The target is a DNA-binding transcriptional regulator of the ArsR family from Rhizobium.

Target sequence: MEISDLNSSKNVDASIDNDFRARLKNSAKLLSNLANETRLRTIYLLASRGEMFVGELVSEIGISQSALSQHLAKLREAGIIATRRDAQKHFYSLQHDWMRDLLTALDAVYTRNLPQT

Starting binder sequence: SVKKEIKAAKKTIKKQVKEIKKDMKKDKDRKAADKFVKRLDEFVDKYPNSEDALIMLLLIIDVLEQVLENGITPYKEIFEMLEDALDEFEKDAQ

Folding the sequences together gives this model.
């Protein structure tokens, strides 16, 4: 959703300020973070199943826990996922509901513009 | 194949940029669009078979579709943001 809101401004010259520049910088980081197969698959799992324990993510993604933890850290630092600790277990969930809308849009873009005429 | 899909996505993006340029009135916006296209070519040349790069291109297509659908926008700033996203991608890939 944040990406889809980039074009909401009607006042082109007056829209350049510090807050606007901060939103654009965040959008660039978001795009870079989403442009990774492992991280995108993680987001899809969290969107479809809700909150998940790290062990469940490791099982579904099929990479080492150390490698997955590095991806989860990137997603958390970017504000894409939230973490919750319950005793010794770490749980992960999507930070924002609009991420599901973004995933739907990405699937539509793929279908419309690739593998078909 | 990923390589074929990346080539197709690049073509789509270039078509979108061409359409967006029809609505541009300022030289700074046209220059930013041209600079982005050059940066896009360099990006695709560097990552011709990367699934991650394909995902980035699909995200760019989505952004540009919304620019086209919603009319006049801060064009220069949007293209600069897309270049920044490509730069951030390469930083993480290194």
């Amino acid at each position: 959703m944040e990406i889809s809101d980039l074009n909401s401004s009607k006042n082109v010259d007056a829209s350049i300020d510090n807050d606007f520049r901060a939103r654009l910088k965040n959008s660039a980081k978001l795009l870079s973070n989403l442009a990774n197969e492992t991280r995108l698959r993680t987001i899809y799992l969290l969107a479809s199943r809700g909150e998940m324990f790290v062990g469940e993510l490791v099982s579904e993604i099929g990479i080492s826990q150390s490698a997955l933890s590095q991806h989860l850290a990137k997603l958390r630092e970017a504000g894409i996922i939230a973490t919750r600790r319950d005793a010794q277990k770490h749980f992960y969930s999507l930070q924002h509901d609009w991420m599901r809308d973004l995933l739907t849009a990405l699937d539509a873009v793929y279908t419309r513009n690739l593998p078909q005429t | 194949s990923v390589k074929k899909e990346i080539k197709a996505a690049k073509k789509t993006i270039k078509k979108q940029v061409k359409e967006i340029k029809k609505d541009m009135k300022k030289d700074k916006d046209r220059k930013a669009a041209d600079k982005f296209v050059k940066r896009l070519d360099e990006f695709v040349d560097k990552y011709p078979n990367s699934e991650d790069a394909l995902i980035m291109l699909l995200l760019i297509i989505d952004v540009l579709e919304q620019v086209l659908e919603n009319g006049i926008t801060p064009y220069k700033e949007i293209f600069e943001m897309l270049e920044d996203a490509l730069d951030e991608f390469e930083k993480d890939a290194q």

Every structure and outcome here is a computed prediction, not a laboratory measurement.

Once E to Q at position 5 and Q to R at position 66 are in the binder, predicted affinity is higher. Q5, in the first helix, keeps the glutamate's hydrogen bond to the target's Y110 and still rests against Y110 and L114, now without a charge. Position 66, in the third helix, trades a glancing contact with the target's I3 and S4 for one with A105. These small shifts do not reveal which mutation helps. Both go into the working design.

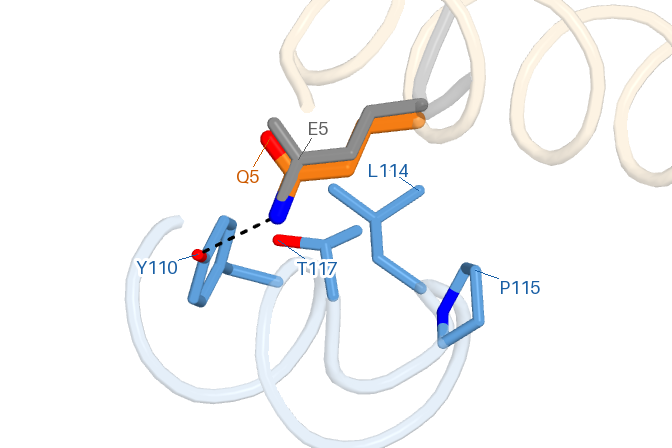
E to Q at position 5 beside the target's Y110, L114, P115 and T117, with the old side chain gray, the new one orange and target residues blue. The close-ups each come from a single predicted structure, whose polar contacts are dashed; a bond that most other predictions lack is treated as absent in the text.

The next round, L to W at position 58 with D to W at position 62, weakens predicted binding. In the third helix, W58 keeps the leucine's contacts with the target's V109 and Y110 but loses L114. W62 reaches the target's I3, L6, L102 and A105, much more than the aspartate did. Meanwhile, the binder's Q5 loses Y110, suggesting that the bulky rings disturb the existing fit. Neither is kept.

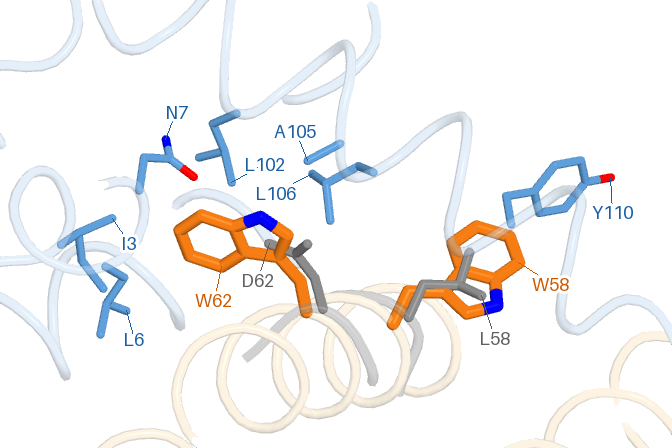
L to W at position 58 and D to W at position 62, with target residues including I3, L6, L102, A105 and Y110.

The binder is modified through S to T at position 1 and Q to T at position 5, and its predicted affinity falls sharply. Position 1 gives up only a faint contact with the target's T117. T5 still touches the target's L114 but loses Y110, hydrogen bond included. Threonine has a hydroxyl group, yet is probably too short to stand in for glutamine. The working design is unchanged.

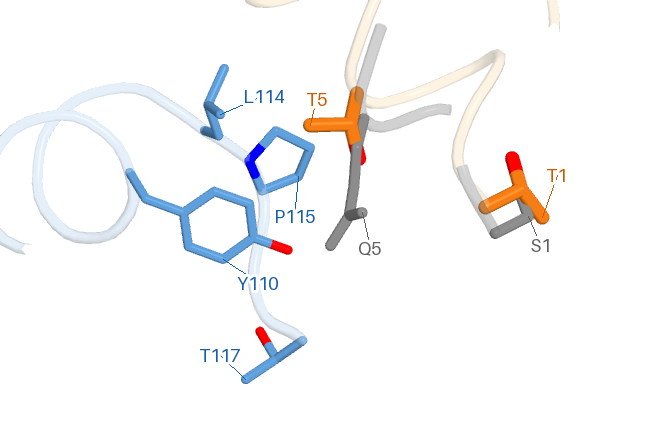
S to T at position 1 and Q to T at position 5, with the target's Y110, L114, P115 and T117.

With E to N at position 51 and L to Y at position 58 in place, affinity is expected to be much lower. N51 removes a negative charge near the target's E37, which should be harmless or helpful. Y58, however, trades the target's L114 for N113, while the binder's Q5 loses Y110 and its A8 loses P115. As with tryptophan, an aromatic ring at 58 may displace the neighboring first helix. The pair is dropped.

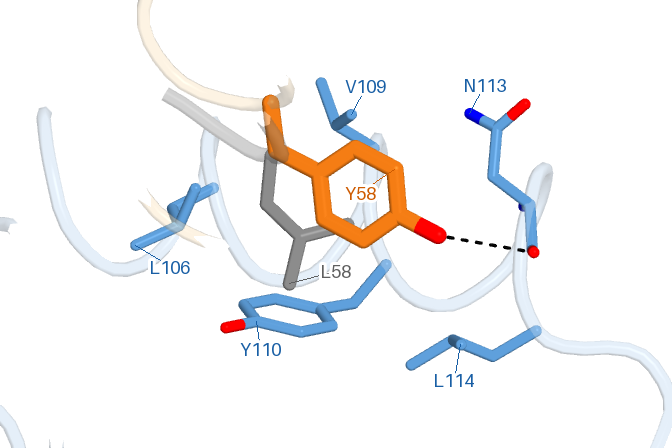
L to Y at position 58, with the target's L106, V109, Y110, N113 and L114.

Changing T to I at position 12 and E to S at position 51 strengthens modelled binding. I12 lies against the target's N113 as threonine did, but offers more nonpolar surface. S51 only brushes the target's E37, and the likely repulsion between two glutamates is gone. A backbone hydrogen bond also appears between the binder's S1 and the target's T117. Either mutation could account for the gain, and both are carried forward.

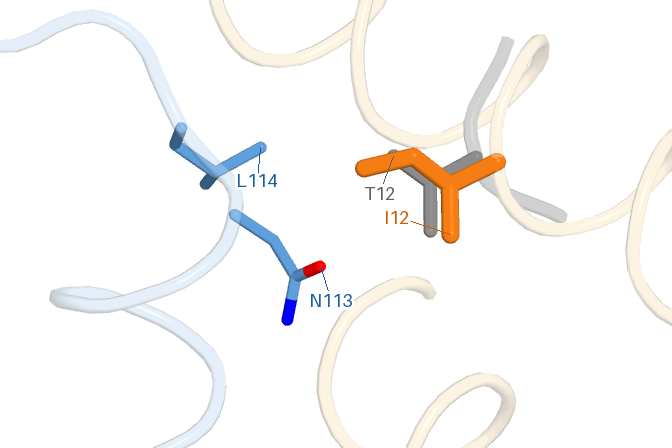
T to I at position 12, with the target's N113 and L114.

Through L to E at position 54 and D to N at position 62, the binder's predicted affinity falls. N62 gains a hydrogen bond to the target's N7. E54 remains at the margin of the interface, but brings a charge close to the target's Y110 and L114, and the binder's L58 loses its contact with V109. Poorer packing around this nonpolar patch may outweigh the new bond. Both are set aside.

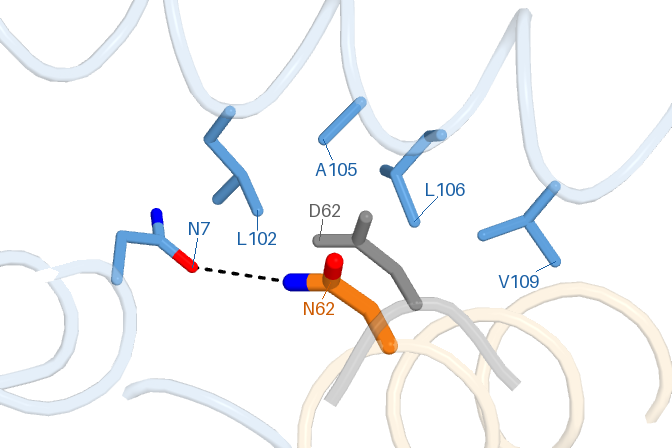
D to N at position 62, with the target's N7, L102, A105, L106 and V109.

Once Q to V at position 5 and L to M at position 58 are in the sequence, computed affinity is lower. In the working design, Q5 now hydrogen bonds to both the target's Y110 and the backbone of P115. Valine can make neither bond and touches only L114. M58 retains all of leucine's partners and adds the target's L106, so the contacts point more toward position 5 as the cause. Neither mutation stays.

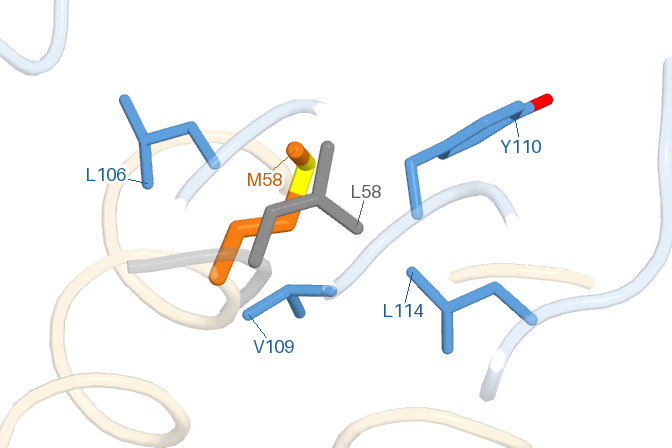
L to M at position 58, with the target's L106, V109, Y110 and L114.

The pairing of D to N at position 52 and A to L at position 85 greatly weakens predicted binding. N52 keeps the hydrogen bond to the backbone of the target's E37 but loses the one to N36. In the fourth helix, L85 adds the target's S32 to alanine's contacts with A28 and L31. The binder's M56 loses L31 and its L59 loses A35, as though the larger side chain were wedging the surfaces apart. New salt bridges elsewhere do not rescue the pair, which is discarded.

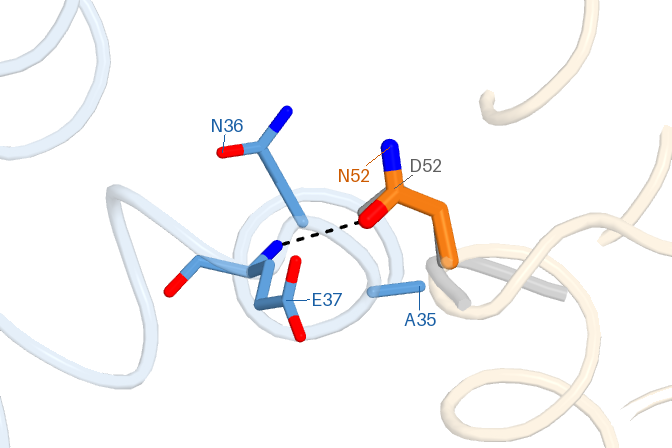
D to N at position 52, with the target's A35, N36 and E37.

When the binder is modified through I to V at position 12 and D to N at position 52, its predicted affinity holds about steady. V12 still meets the target's N113. N52 again loses the hydrogen bond to the target's N36, perhaps offset by removing a negative charge near E37. Its tolerance here points to L85 as the likelier problem in the previous round. The working design keeps I12 and D52.

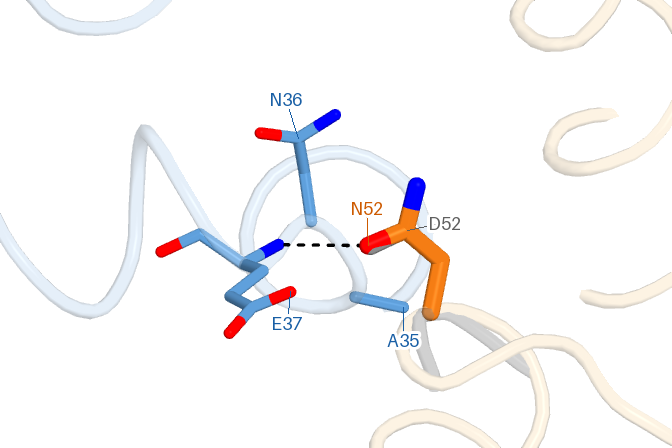
D to N at position 52, with the target's A35, N36 and E37.

With I to H at position 61 and M to F at position 81, expected affinity is much lower. H61 still contacts the target's V109, though with a more polar side chain. M81 lies along the target's L24, S27, A28 and L31, and the rigid phenylalanine loses L24. The binder's Q5 also parts from Y110. Flexible methionine may follow this helical surface better, but either mutation could be responsible, and neither is retained.

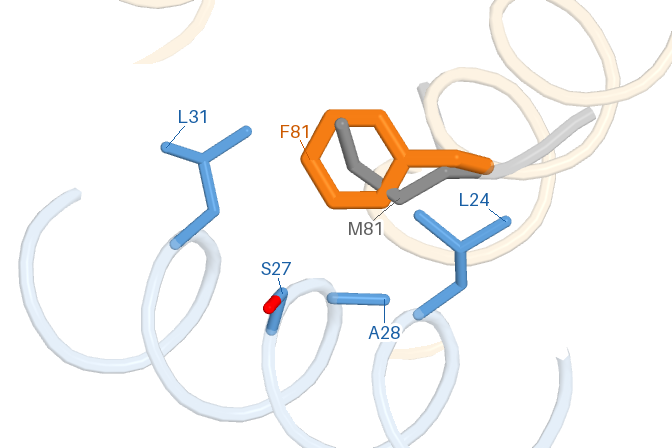
M to F at position 81, with the target's L24, S27, A28 and L31.

Introducing E to D at position 65 and E to Y at position 77 leaves modelled binding roughly as it is. The shorter D65 loses the salt bridge to the target's R112. Y77 keeps the target's F20 and exchanges L24 for I16. Either both changes matter little, or the ring's packing compensates for the lost bridge. The working design stays the same.

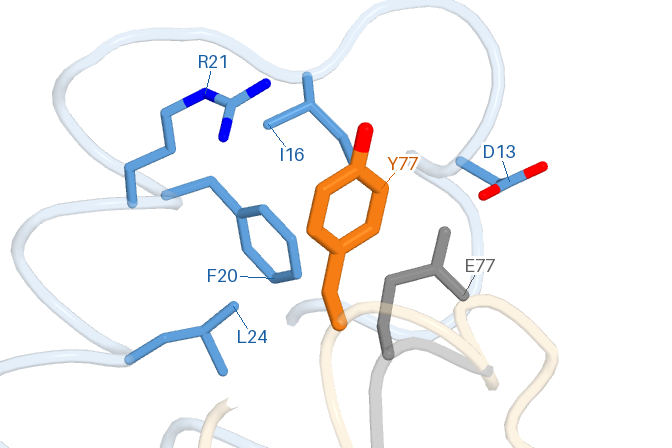
E to Y at position 77, with the target's I16, F20 and L24 among the residues drawn.

The binder next takes D to N at position 52 and D to R at position 62, and its predicted affinity holds about level. N52 again keeps its bond to the backbone of the target's E37. R62 settles against the target's A105 and V109, which aspartate only grazed. Its carbon chain may suit that surface while its charge does not. Neither mutation is adopted.

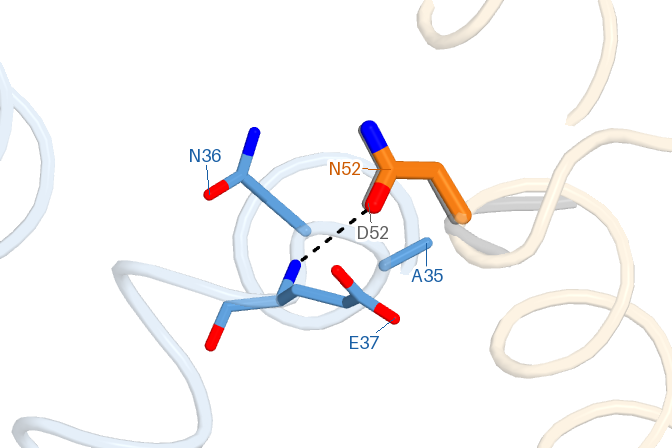
D to N at position 52, with the target's A35, N36 and E37.

Once D to S at position 52 and E to A at position 65 are present, predicted affinity is lower. S52 preserves the bond to the backbone of the target's E37 but loses the bond to N36 and the contact with A35. A65 leaves the interface, giving up the target's R112, and the binder's M56 and D92 lose contacts with S32. Trimming both side chains may remove too much support. The pair is not kept.

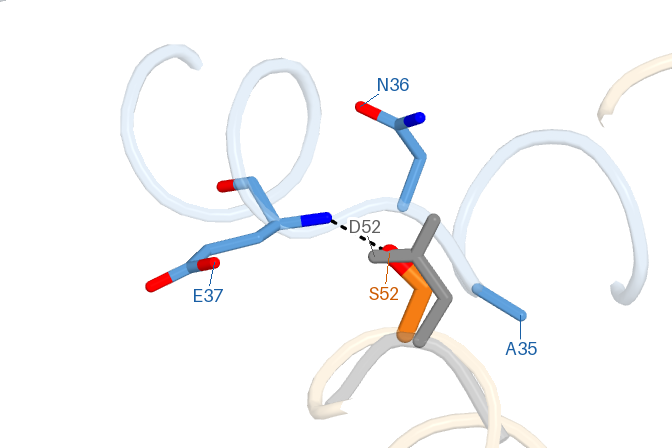
D to S at position 52, with the target's A35, N36 and E37.

Substituting L to F at position 54 and E to V at position 77 weakens computed binding. F54 presses against the target's Y110 and L114 just as the binder's Q5 loses its packing there, suggesting competition for the same surface. The short V77 keeps the target's L24 but loses F20, which both glutamate and tyrosine reach. The working design retains L54 and E77.

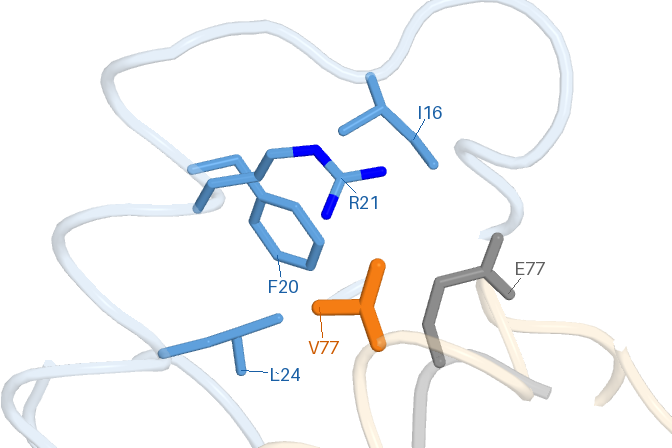
E to V at position 77, with the target's I16, F20, R21 and L24.

Through Q to M at position 5 and L to E at position 58, the binder's predicted affinity falls steeply. M5 has length but no amide, and makes no lasting contact with the target. E58 puts a charge on a nonpolar patch, keeping the target's V109 but losing Y110 and L114. The binder's I12 and I61 also lose their partners, so this whole end of the interface appears to loosen. Both mutations are rejected.

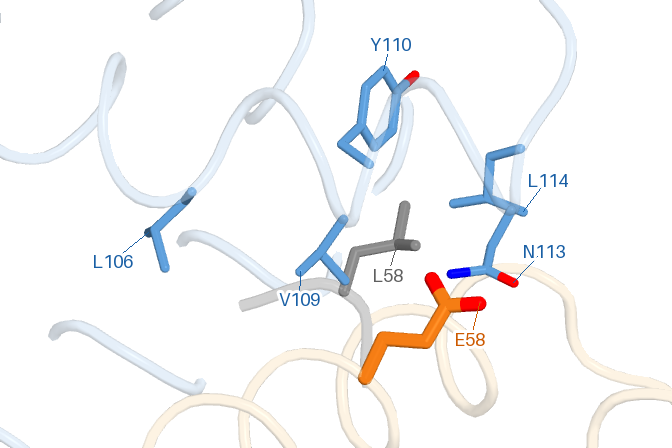
L to E at position 58, with the target's L106, V109, Y110, N113 and L114.

With Q to V at position 5 and E to S at position 77 in the sequence, affinity is expected to be far lower. V5 again touches only the target's L114, without glutamine's hydrogen bonds. S77 scarcely reaches the target's F20 and L24, a reminder that a glutamate can contribute through its carbon chain as well as its charge. Losses at two separate patches probably add up, and the working design stands.

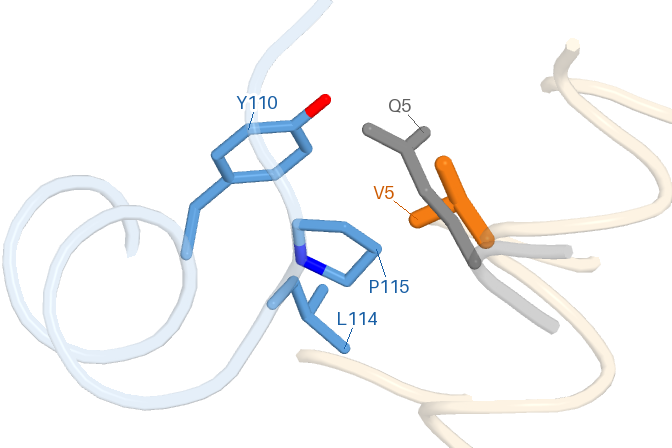
Q to V at position 5, with the target's Y110, L114 and P115.

Combining D to K at position 62 with E to L at position 88 weakens predicted binding. K62, like arginine, lies against the target's A105 and V109. L88 gains contact with the target's A28 and K29, but hydrogen bonds to S32 from the binder's positions 88, 89 and 92 disappear. Either those losses or lysine's charge beside a nonpolar surface could explain the decline. Neither mutation is carried forward.

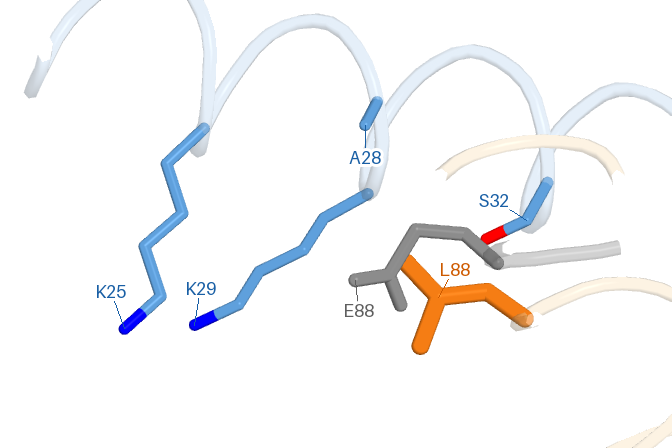
E to L at position 88, with the target's K25, A28, K29 and S32.

The binder is modified through D to K at position 23 and D to L at position 62, and its predicted affinity rises. Position 23, in the first helix, makes no consistent target contact before or after. L62 covers the target's A105 and V109 without the charge of arginine or lysine or the bulk of tryptophan. It is the more obvious contributor, though an indirect effect of K23 cannot be excluded. The binder's D92 gains a salt bridge to the target's R39, and the bond from its S1 to T117 proves dispensable. Both mutations join the working design.

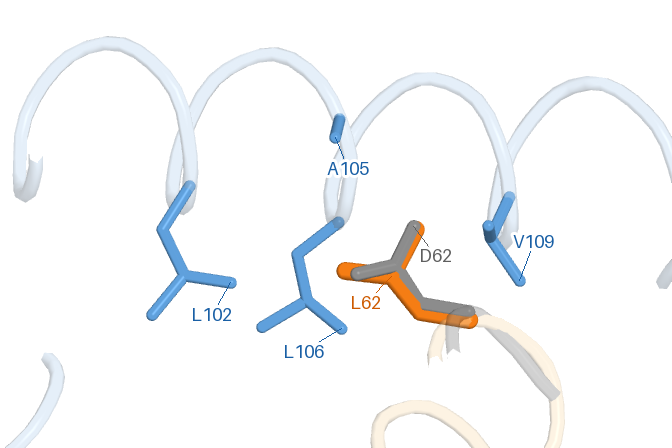
D to L at position 62, with the target's L102, A105, L106 and V109.

Once D to N at position 52 and E to L at position 88 are added, predicted affinity is about unchanged. N52 loses the hydrogen bond to the target's N36 but also sheds the charge near E37. L88 again exchanges backbone hydrogen bonds to the target's S32 for contact with A28 and K29. That tolerance casts more suspicion on K62 in the earlier pairing, although the surrounding sequence differs. Neither mutation is kept.

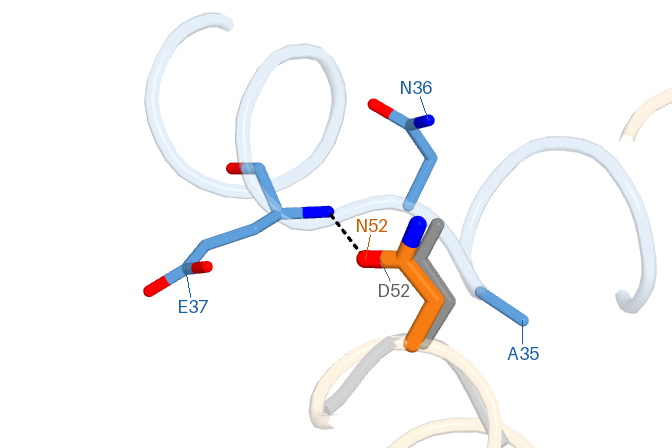
D to N at position 52, with the target's A35, N36 and E37.

The best design overall carries E to Q at position 5, T to I at 12, D to K at 23, E to S at 51, D to L at 62 and Q to R at 66. It is predicted to bind far better than the starting design, with a confidently modelled interface.

Final binder sequence: SVKKQIKAAKKIIKKQVKEIKKKMKKDKDRKAADKFVKRLDEFVDKYPNSSDALIMLLLIILVLERVLENGITPYKEIFEMLEDALDEFEKDAQ

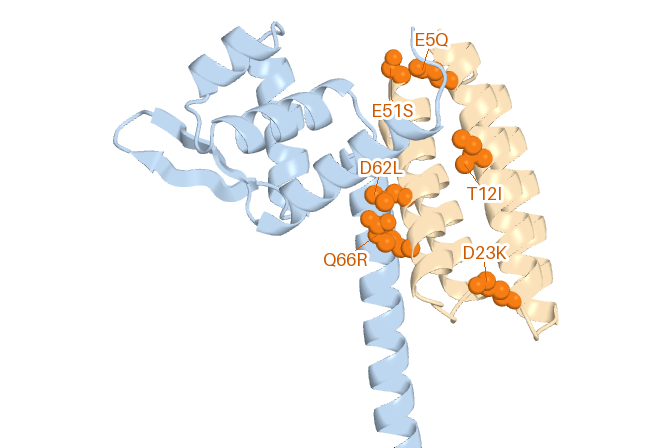
The whole final complex, with the target pale blue, the binder pale orange and the side chains that differ from the start as orange spheres.

Against this target, the predictions favor a close-fitting aliphatic face. The binder's I55, M56 and L59, never varied here, cover the target's surface from L31 to L40. Leucines at binder positions 58 and 62, with I61, cover the target's A105, V109, Y110 and L114. In the fourth helix, a flexible M81 and a small A85 fit around the target's A28 and L31, while position 77 does best with a side chain long enough to reach F20.

Around that face, the predictions favor glutamine at binder position 5, hydrogen bonding to the target's Y110 and the P115 backbone. They also favor a branched nonpolar residue at 12, a small neutral one at 51 near the target's E37, and aspartate or asparagine at 52. The binder's E65 and D92 supply salt bridges, to the target's R112 and to its R39 and K74 respectively.

Because mutations came in pairs, individual effects remain inferences. Still, the predictions argue against aromatic bulk at binder positions 54, 58 and 81, a larger residue at 85, charge at 54 or 58, and side chains at 5 that cannot hydrogen bond to the target's Y110. A new contact is of little predicted value when it displaces the ones around it.